# An antibody against a DUF2007 domain

How can an antibody grip a surface where charged side chains lie among hydrophobic ones and exposed backbone? Burying such a surface strips water from polar groups, which then need new partners. That was the problem posed by this site on a DUF2007 domain-containing protein from Bacillales. Every structure here was computed, and every judgment of binding was inferred from those models without any experiment.

The target: METTLTAAFKKKTDLDLAAKALRKQGVLDLRIHNVIENKESSGTTTYSMDVFVEKSRWRQAEDTLIRHGGQL

The starting antibody Fv: VH: EVQLQQSGPELVQPGASVKISCKTSGYSITEFMIHWVKQSHGKSLEWIGGIAAYSGYISYKQSFKDKATLTVDKSSSTAYMELNSLTSEDSAVYYCATGFHAYWGQGTLVTVSA VL: DILLTQSPAILSVSPGERVSFSCRASQSVDNRLHWFQQRINGSPRLLIEYASTLQSGIPSRFSGSGSGTDFTLTINSVESEDIADYYCQQAVKVLTTFGSGTKLEIK

Predicted structure:
Amino acid sequence: METTLTAAFKKKTDLDLAAKALRKQGVLDLRIHNVIENKESSGTTTYSMDVFVEKSRWRQAEDTLIRHGGQL
Amino acid sequence: EVQLQQSGPELVQPGASVKISCKTSGYSITEFMIHWVKQSHGKSLEWIGGIAAYSGYISYKQSFKDKATLTVDKSSSTAYMELNSLTSEDSAVYYCATGFHAYWGQGTLVTVSA
Amino acid sequence: DILLTQSPAILSVSPGERVSFSCRASQSVDNRLHWFQQRINGSPRLLIEYASTLQSGIPSRFSGSGSGTDFTLTINSVESEDIADYYCQQAVKVLTTFGSGTKLEIK
């Protein structure tokens, strides 16, 4: 039985480390969305990740997201 | 540059099997799930299933569970789809895709002659 | 499975016109709705991800809007290179589905 976790990250490097850890845990799938908030002289980017996991492994995935700075 | 190179077209008899390859380059095959999609002539895209090389996890659409078999060979960076017991309804173009559908193979035409 | 209904099946417009493609989901998909272009003899090409995020390298005349169940792809000023089939896709779960497609023709 599948469930989905979504977390936002301020730093892409934190997201990348979280993704690497989640792949080692054997998550079903990962999908990354780069959200660009454009201000006139510079853009601000927020990163989000959808993590698809078996429901029995939900807590491990959540802990990993939080540990890497993810905001659920 | 990420590329997905699929094997060439297949012309086969009913009842046969085919195995389509999808070789990835320009990224690690363990980074994202590899998805397979069917497109019959003049019709929409239909998801067949996906395989995650990093875990060995495989998901199939129910209607393809007895038709398709997905595998991956990490050492050659190649994903495979085998279609069995072919009928004329299996005639289609088959695509592989990864990077959550940002990267697509060129498609493999399978024609099952009556 | 989540059903995606695209309408109309065929759009026929003149160059420079604004055109909109409709995609409706049988249940909420939040913003997990993506748009693809497929030219004749080509592979699908991702245009818009997460309802409204334009992919790198896609012309700015393309835009996407909507959330939940009702989504729109818009081409602000159609060009001849835009002749293609257009598909929406929902990605709420690992199992994904595509819409029936809309064919764009240029008069």
């Amino acid at each position: 039985m599948e469930t989905t976790l979504t977390a936002a990250f301020k730093k892409k490097t934190d997201l990348d480390l979280a993704a690497k850890a989640l792949r080692k845990q054997g998550v079903l799938d990962l999908r990354i969305h780069n959200v660009i908030e454009n201000k006139e002289s510079s853009g601000t980017t927020t990163y989000s990740m959808d993590v698809f996991v078996e429901k029995s492994r939900w807590r491990q995935a959540e802990d990993t997201l939080i540990r890497h700075g993810g905001q659920l | 540059e990420v590329q997905l190179q699929q094997s060439g077209p297949e012309l086969v008899q009913p009842g046969a099997s085919v195995k389509i390859s999808c070789k990835t380059s320009g990224y690690s095959i363990t980074e994202f799930m590899i998805h397979w999609v069917k497109q019959s002539h003049g019709k929409s895209l239909e998801w067949i299933g996906g395989i995650a090389a990093y875990s060995g996890y495989i998901s199939y659409k129910q209607s393809f569970k007895d038709k398709a078999t997905l595998t991956v060979d990490k050492s050659s960076s190649t994903a495979y789809m085998e279609l069995n017991s072919l009928t004329s309804e299996d005639s289609a173009v088959y695509y592989c895709a990864t990077g959550f559908h940002a990267y697509w193979g060129q498609g493999t035409l399978v024609t099952v002659s009556a | 499975d989540i059903l995606l209904t695209q309408s109309p099946a065929i759009l026929s417009v003149s160059p420079g016109e604004r055109v909109s493609f409709s995609c409706r989901a049988s249940q909420s998909v939040d913003n997990r709705l993506h748009w693809f272009q497929q030219r004749i003899n080509g592979s699908p090409r991702l245009l818009i991800e997460y309802a409204s995020t334009l992919q790198s390298g896609i012309p700015s005349r393309f835009s996407g809007s909507g959330s939940g169940t009702d989504f729109t792809l818009t081409i602000n000023s159609v060009e001849s290179e835009d002749i293609a089939d257009y598909y929406c896709q929902q990605a709420v779960k690992v199992l994904t589905t595509f819409g029936s497609g809309t064919k764009l023709e240029i008069k």

Numbering runs sequentially along each chain. Antibody residues carry the label VH or VL, and unlabelled residues are the target's. The site spanned Arg23 in a helix, a loop at Gly26 and Val27, and strands bearing Leu28 through His33, Glu2, Thr4, Thr6, Asp50 and Phe52. A script made each candidate by editing the incumbent, the best design so far.

## The loop around Gly26

The first candidate had tryptophan in place of VH Phe32, phenylalanine for VH Tyr54, asparagine for VH Tyr57 and arginine for VL Ala91. It ranked worse than the start. Without its hydroxyl, VH position 54 lost hydrogen bonds to the Val27 and Leu28 backbone. The new arginine also sat near Arg31, where like charges probably repelled.

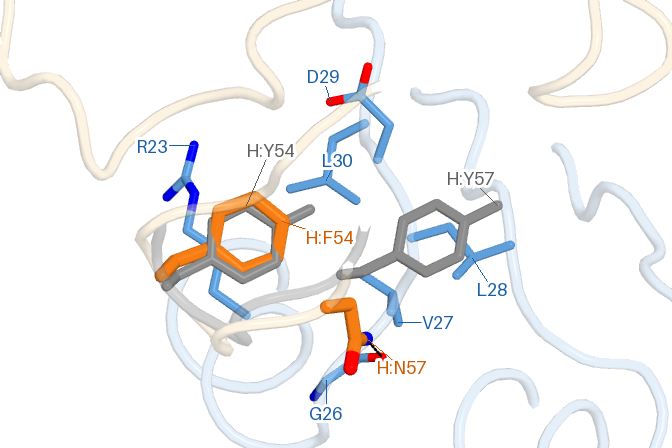
Phenylalanine for VH Tyr54 and asparagine for VH Tyr57 near Arg23 and Gly26 through Leu30, with old side chains gray, new ones orange and target residues blue. Only one of the repeated predictions is pictured each time, with dashes for its possible hydrogen bonds; some don't hold up in repeat predictions, and the text doesn't count them.

Asparagine in place of VH Tyr57, with threonine for VH Phe100, came out behind in the prediction. The asparagine traded packing on Leu28 for hydrogen bonds to the loop's backbone. The small threonine no longer lay against Arg31, a plausible cost.

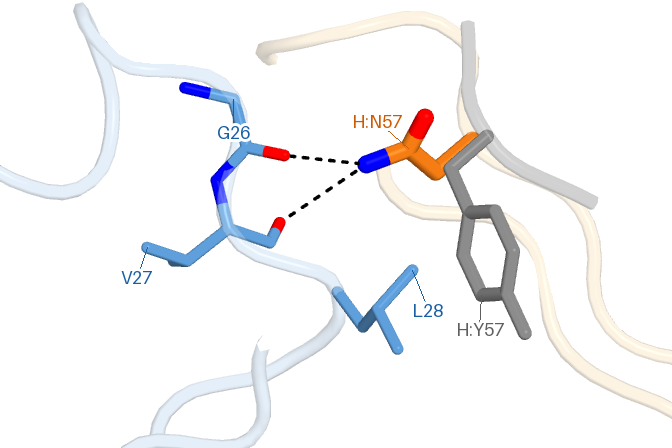
Asparagine for VH Tyr57, beside Gly26, Val27 and Leu28.

## The strand around Arg31

Histidine in place of VH Phe100, with leucine for VL Val94, was predicted to improve binding and became the incumbent. In CDR-H3, histidine kept a ring against Arg31 and added a hydrogen bond to the Ile32 backbone, which phenylalanine's side chain cannot make. In CDR-L3, the longer leucine reached Leu28 and Asp29 as well as Glu2 and Phe52, though a backbone bond to Glu2 disappeared. Either edit could have helped.

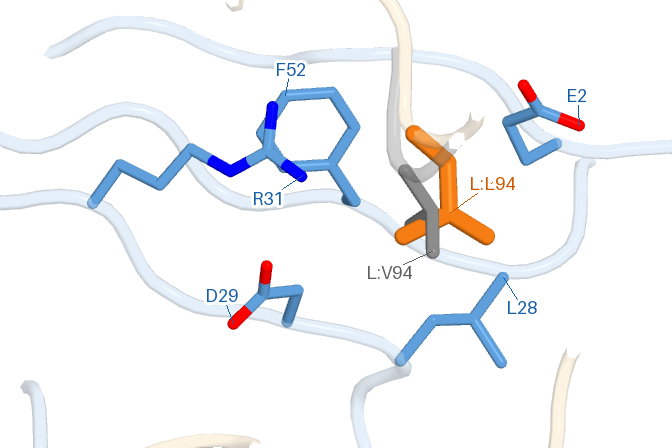
Leucine for VL Val94, among Glu2, Leu28, Asp29, Arg31 and Phe52.

Next came four VH edits: aspartate in place of Glu31, tyrosine for Phe32, alanine for Tyr54 and leucine for His100, all on that chain. The candidate scored below the incumbent. The new tyrosine hydrogen-bonded to Arg23, but alanine gave up the loop contacts and leucine held neither Arg31 nor Ile32.

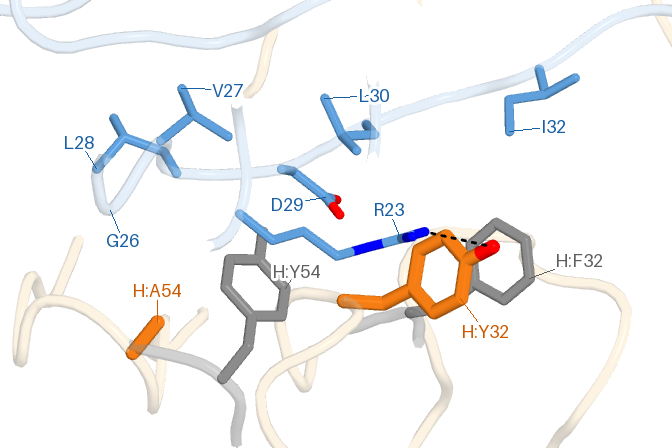
Alanine for VH Tyr54 and tyrosine for VH Phe32, near Arg23, Val27, Leu28 and Ile32.

Proline in place of VH Glu31, phenylalanine for VH Tyr54 and histidine for VH Tyr57 were predicted to impair binding severely. Proline preserved the backbone bond to Arg23, and histidine still rested on Leu28. Phenylalanine, however, made no bonds to the Val27 and Leu28 backbone, and VH Ser55 left Gly26, suggesting a looser hold on the loop.

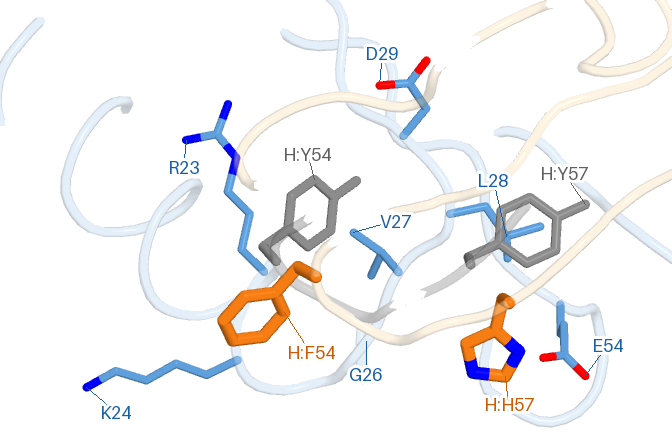
Phenylalanine for VH Tyr54 and histidine for VH Tyr57, near Arg23, Lys24, Val27 and Leu28.

Another candidate carried serine in place of VH Tyr57, isoleucine for VH Gly99, glutamate for VH His101 and tyrosine for VL Val92. It ranked better, and all four edits were carried forward. Glutamate formed a salt bridge with Arg31 from a previously idle position, while the other new side chains made little or no contact. That charge pair was the likeliest gain, apparently outweighing lost backbone bonds from VL Ala91 and VL Lys93 to Arg31.

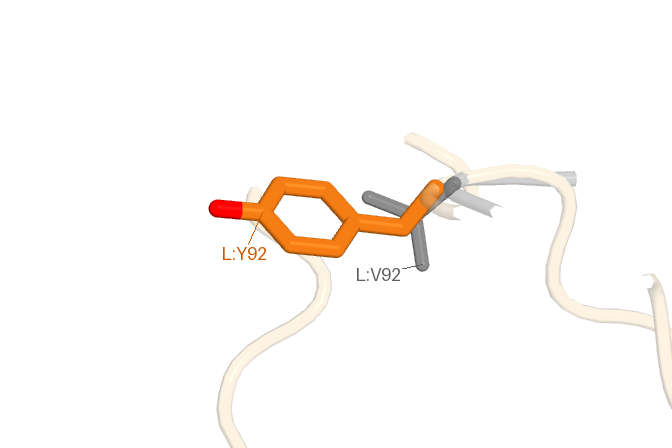
Tyrosine for VL Val92, with no target residue close enough to be drawn.

With tyrosine in place of VH Ser59, aspartate for VL Gln89 and isoleucine for VL Tyr92, the design fell far behind in the prediction. The tyrosine reached Leu28 and CDR-L3 regained backbone bonds to Arg31, but the VH Glu101 salt bridge vanished. The aspartate found no partner, so it may have been an uncompensated charge.

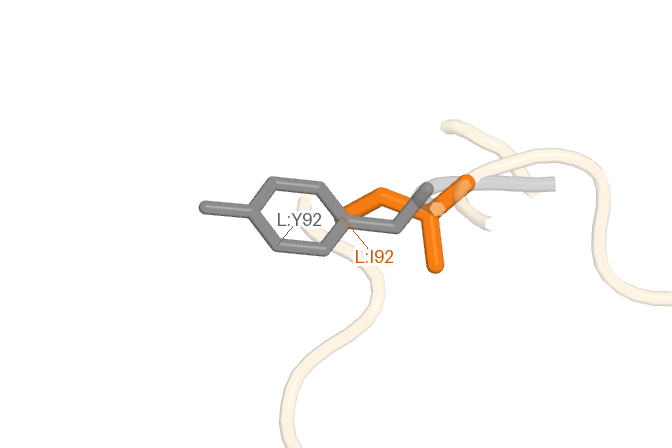
Isoleucine for VL Tyr92, with no target residue near enough to show.

## The flanks at Arg23 and Asp50

Tyrosine in place of VH Phe32, glycine for VH Tyr54 and proline for VL Ala91 ranked far worse. Packing on Ile32 was lost at VH position 32, and glycine offered nothing to Arg23 or the loop. Proline still touched Arg31, but VL Arg32 lost its hydrogen bond to Thr6, so both flanks seemed to suffer.

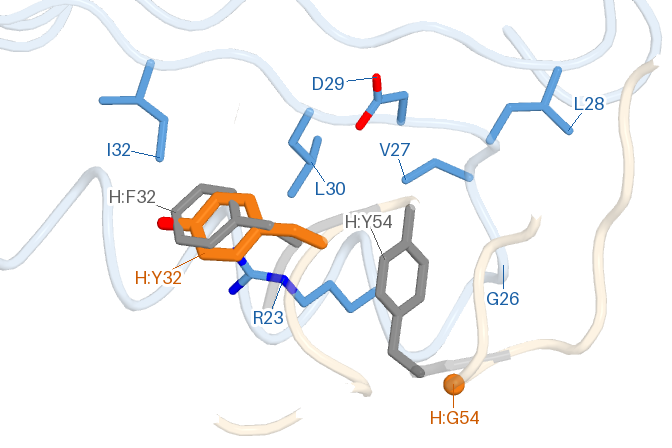
Glycine for VH Tyr54 and tyrosine for VH Phe32, near Arg23, Val27, Leu28 and Ile32.

Tyrosine in place of VH Phe32 returned, now with asparagine for VL Arg32, valine for VL Ala91 and arginine for VL Leu94. The set was predicted to be very damaging. The new arginine paired with Glu2, but the short, neutral asparagine surrendered both the Asp50 salt bridge and the Thr6 hydrogen bond. The tyrosine made no lasting contact.

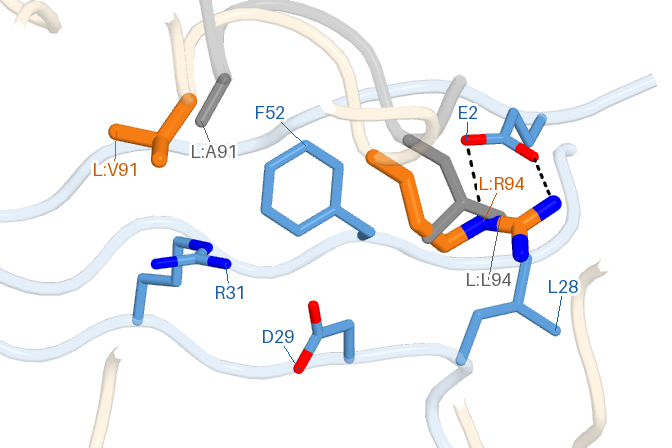
Arginine for VL Leu94 and valine for VL Ala91, near Glu2, Leu28, Arg31 and Phe52.

Leucine in place of VH Phe32, aspartate for VH Glu101 and isoleucine for VL Leu94 scored far below the incumbent. Isoleucine kept its predecessor's contacts, but the leucine missed Ile32. Aspartate, one methylene shorter than glutamate, no longer paired with Arg31, suggesting that reach mattered along with charge.

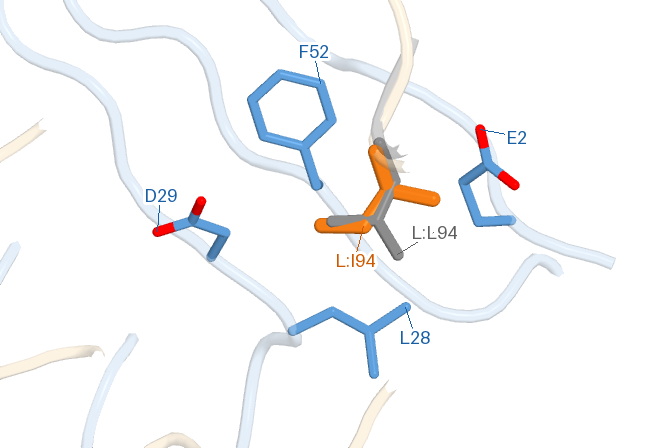
Isoleucine for VL Leu94, among Glu2, Leu28, Asp29 and Phe52.

Valine in place of VH Tyr54, with threonine for VH Ser55, came out behind in the prediction. Valine touched Arg23 and threonine stayed on Gly26, but nothing replaced the tyrosine's hydrogen bonds to the loop region's backbone.

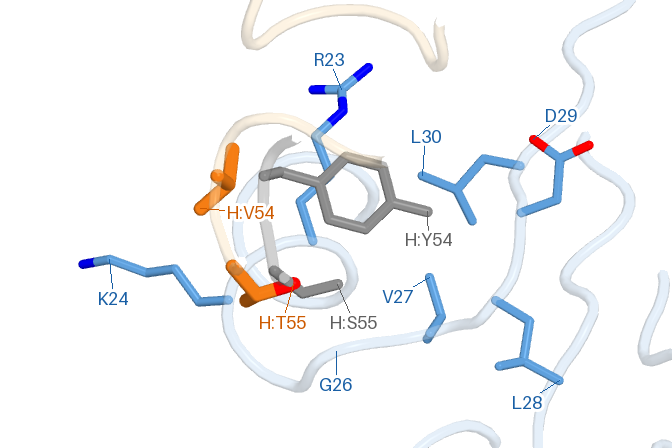
Valine for VH Tyr54 and threonine for VH Ser55, near Arg23, Gly26, Val27 and Leu28.

Isoleucine in place of VH Tyr54, threonine for VH Ser55 and histidine for VL Arg32 ranked much worse. The same backbone bonds went missing. Histidine also reduced the Asp50 salt bridge to a hydrogen bond and let go of Thr6, which may explain the steeper fall.

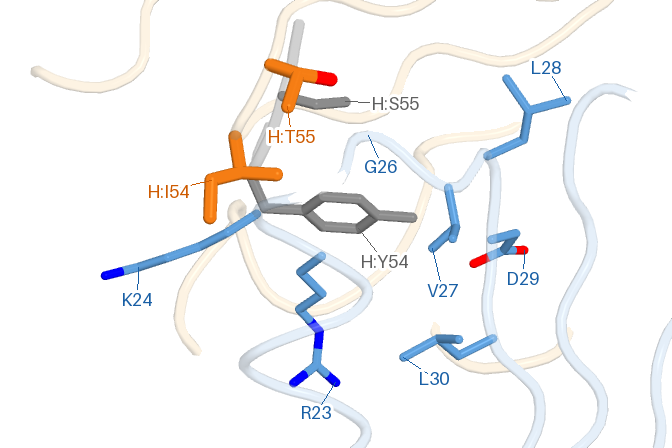
Isoleucine for VH Tyr54 and threonine for VH Ser55, beside Arg23 and Gly26 through Leu28.

## The surface around Asp29

Tyrosine in place of VH Thr30, aspartate for VH Met33, leucine for VL Tyr50 and histidine for VL Leu95 were predicted to impair binding. The leucine still packed on His33, and the new tyrosine and histidine contributed little. Aspartate gained a salt bridge with Arg23 but sat close to Asp29, where methionine had packed without any charge conflict.

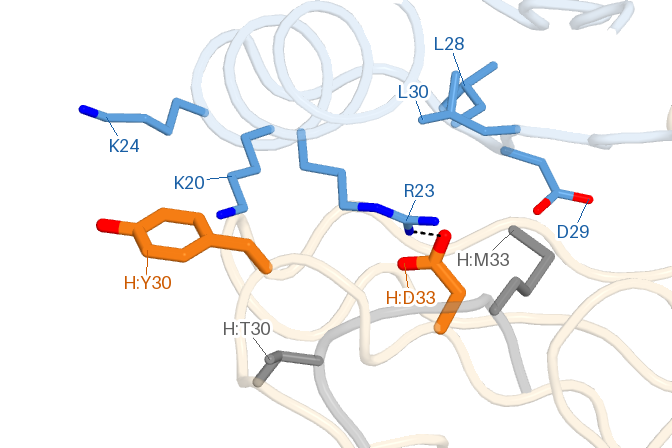
Aspartate for VH Met33 and tyrosine for VH Thr30, near Arg23, Leu28 and Asp29.

A candidate with glutamine in place of VH His35, tyrosine for VH Ser59, lysine for VL Arg32 and tryptophan for VL Leu94 scored far below the incumbent. Glutamine bonded to Asp29, tyrosine met Leu28, and lysine kept the Asp50 bridge while losing Thr6. The bulky tryptophan added Asp29, but VH contacts with Val27, Asp29 and Ile32 were lost, perhaps because the extra bulk shifted the fit.

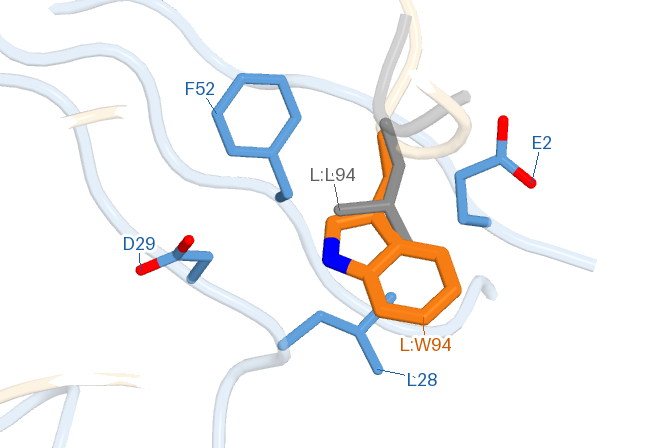
Tryptophan for VL Leu94, among Glu2, Leu28, Asp29 and Phe52.

## The helix and adjoining strand

Aspartate in place of VH Glu31, tyrosine for VH Phe32, tyrosine for VH Ser57 and phenylalanine for VH His100 came out far behind in the prediction. Packing returned on Leu28 but was lost between VH position 32 and Ile32. Phenylalanine covered Arg31 and Ile32 without histidine's backbone hydrogen bond, hinting that a ring alone was not enough.

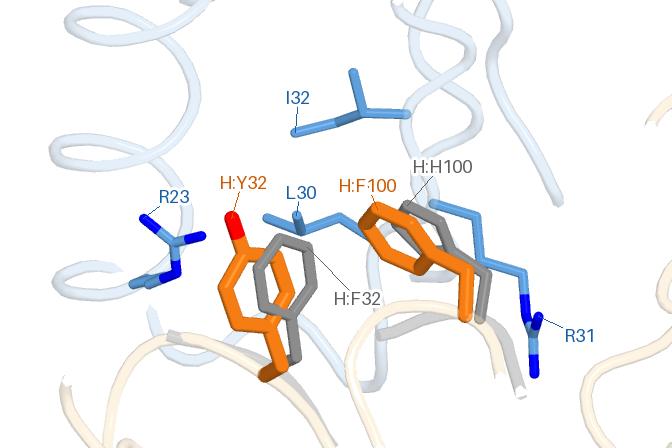
Phenylalanine for VH His100 and tyrosine for VH Phe32, near Arg23, Leu30, Arg31 and Ile32.

Glutamate in place of VH Thr30, with tyrosine for VH Glu31, was predicted to be tolerated, ranking about level, and the incumbent stayed. The glutamate only grazed Arg23, while tyrosine added some packing there. The hydrogen bond from VH position 31 used its backbone, which probably explains why it survived each side chain tried.

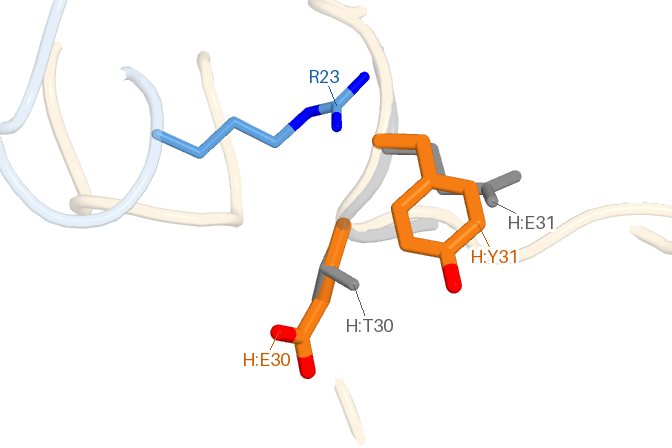
Tyrosine for VH Glu31 and glutamate for VH Thr30, beside Arg23.

Valine in place of VH Ile34, leucine for VH Ala52 and alanine for VH Tyr54 were predicted to be advantageous, and became the incumbent. Valine stayed clear of the target, while leucine newly packed on Asp29. Alanine touched only Arg23, but VH Ser55 and VH Ser57 now bonded to the Val27 and Gly26 backbone. Alanine had been part of a losing candidate earlier, so the tyrosine seemed dispensable only when its neighbours took over its work.

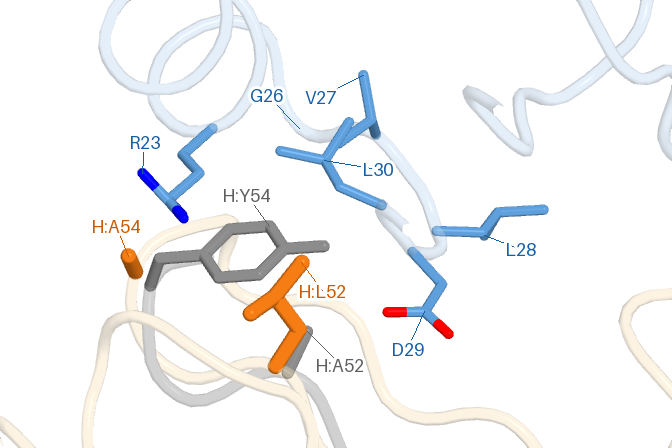
Alanine for VH Tyr54 and leucine for VH Ala52, near Arg23, Gly26, Val27 and Asp29.

## What the site asked for

That candidate was the best overall, ranking far better than the start, with a confidently predicted interface.

Its sequence: VH: EVQLQQSGPELVQPGASVKISCKTSGYSITEFMVHWVKQSHGKSLEWIGGILAASGSISYKQSFKDKATLTVDKSSSTAYMELNSLTSEDSAVYYCATIHEAYWGQGTLVTVSA VL: DILLTQSPAILSVSPGERVSFSCRASQSVDNRLHWFQQRINGSPRLLIEYASTLQSGIPSRFSGSGSGTDFTLTINSVESEDIADYYCQQAYKLLTTFGSGTKLEIK

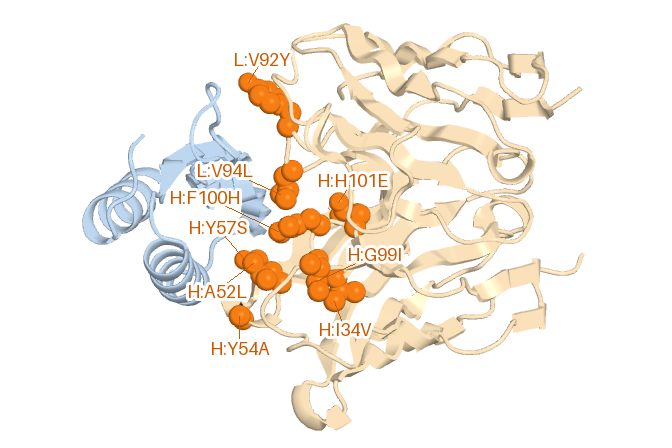
The final complex, with the target pale blue, the binder pale orange and side chains that differ from the start as orange spheres.

Because edits came in groups, credit to any single residue remained an inference. At Arg31 and Ile32, the predictions favored a hydrogen-bonding ring, histidine, at VH 100, with glutamate's reach at VH 101 and a small alanine at VL 91. They favored arginine at VL 32 to serve both Asp50 and Thr6, and leucine at VL 94 against Glu2, Leu28 and Phe52. VL Tyr50 and VL Thr53 held His33.

Against Asp29, the models preferred uncharged packing from VH Met33 and VH Leu52. The backbone around Gly26 and Val27 wanted hydroxyl partners, best supplied by serines at VH 55 and VH 57 beside alanine at VH 54. The predictions argued against placing like charges beside Arg31 or Asp29, shortening either salt-bridge partner, or leaving that loop's backbone without hydrogen bonds.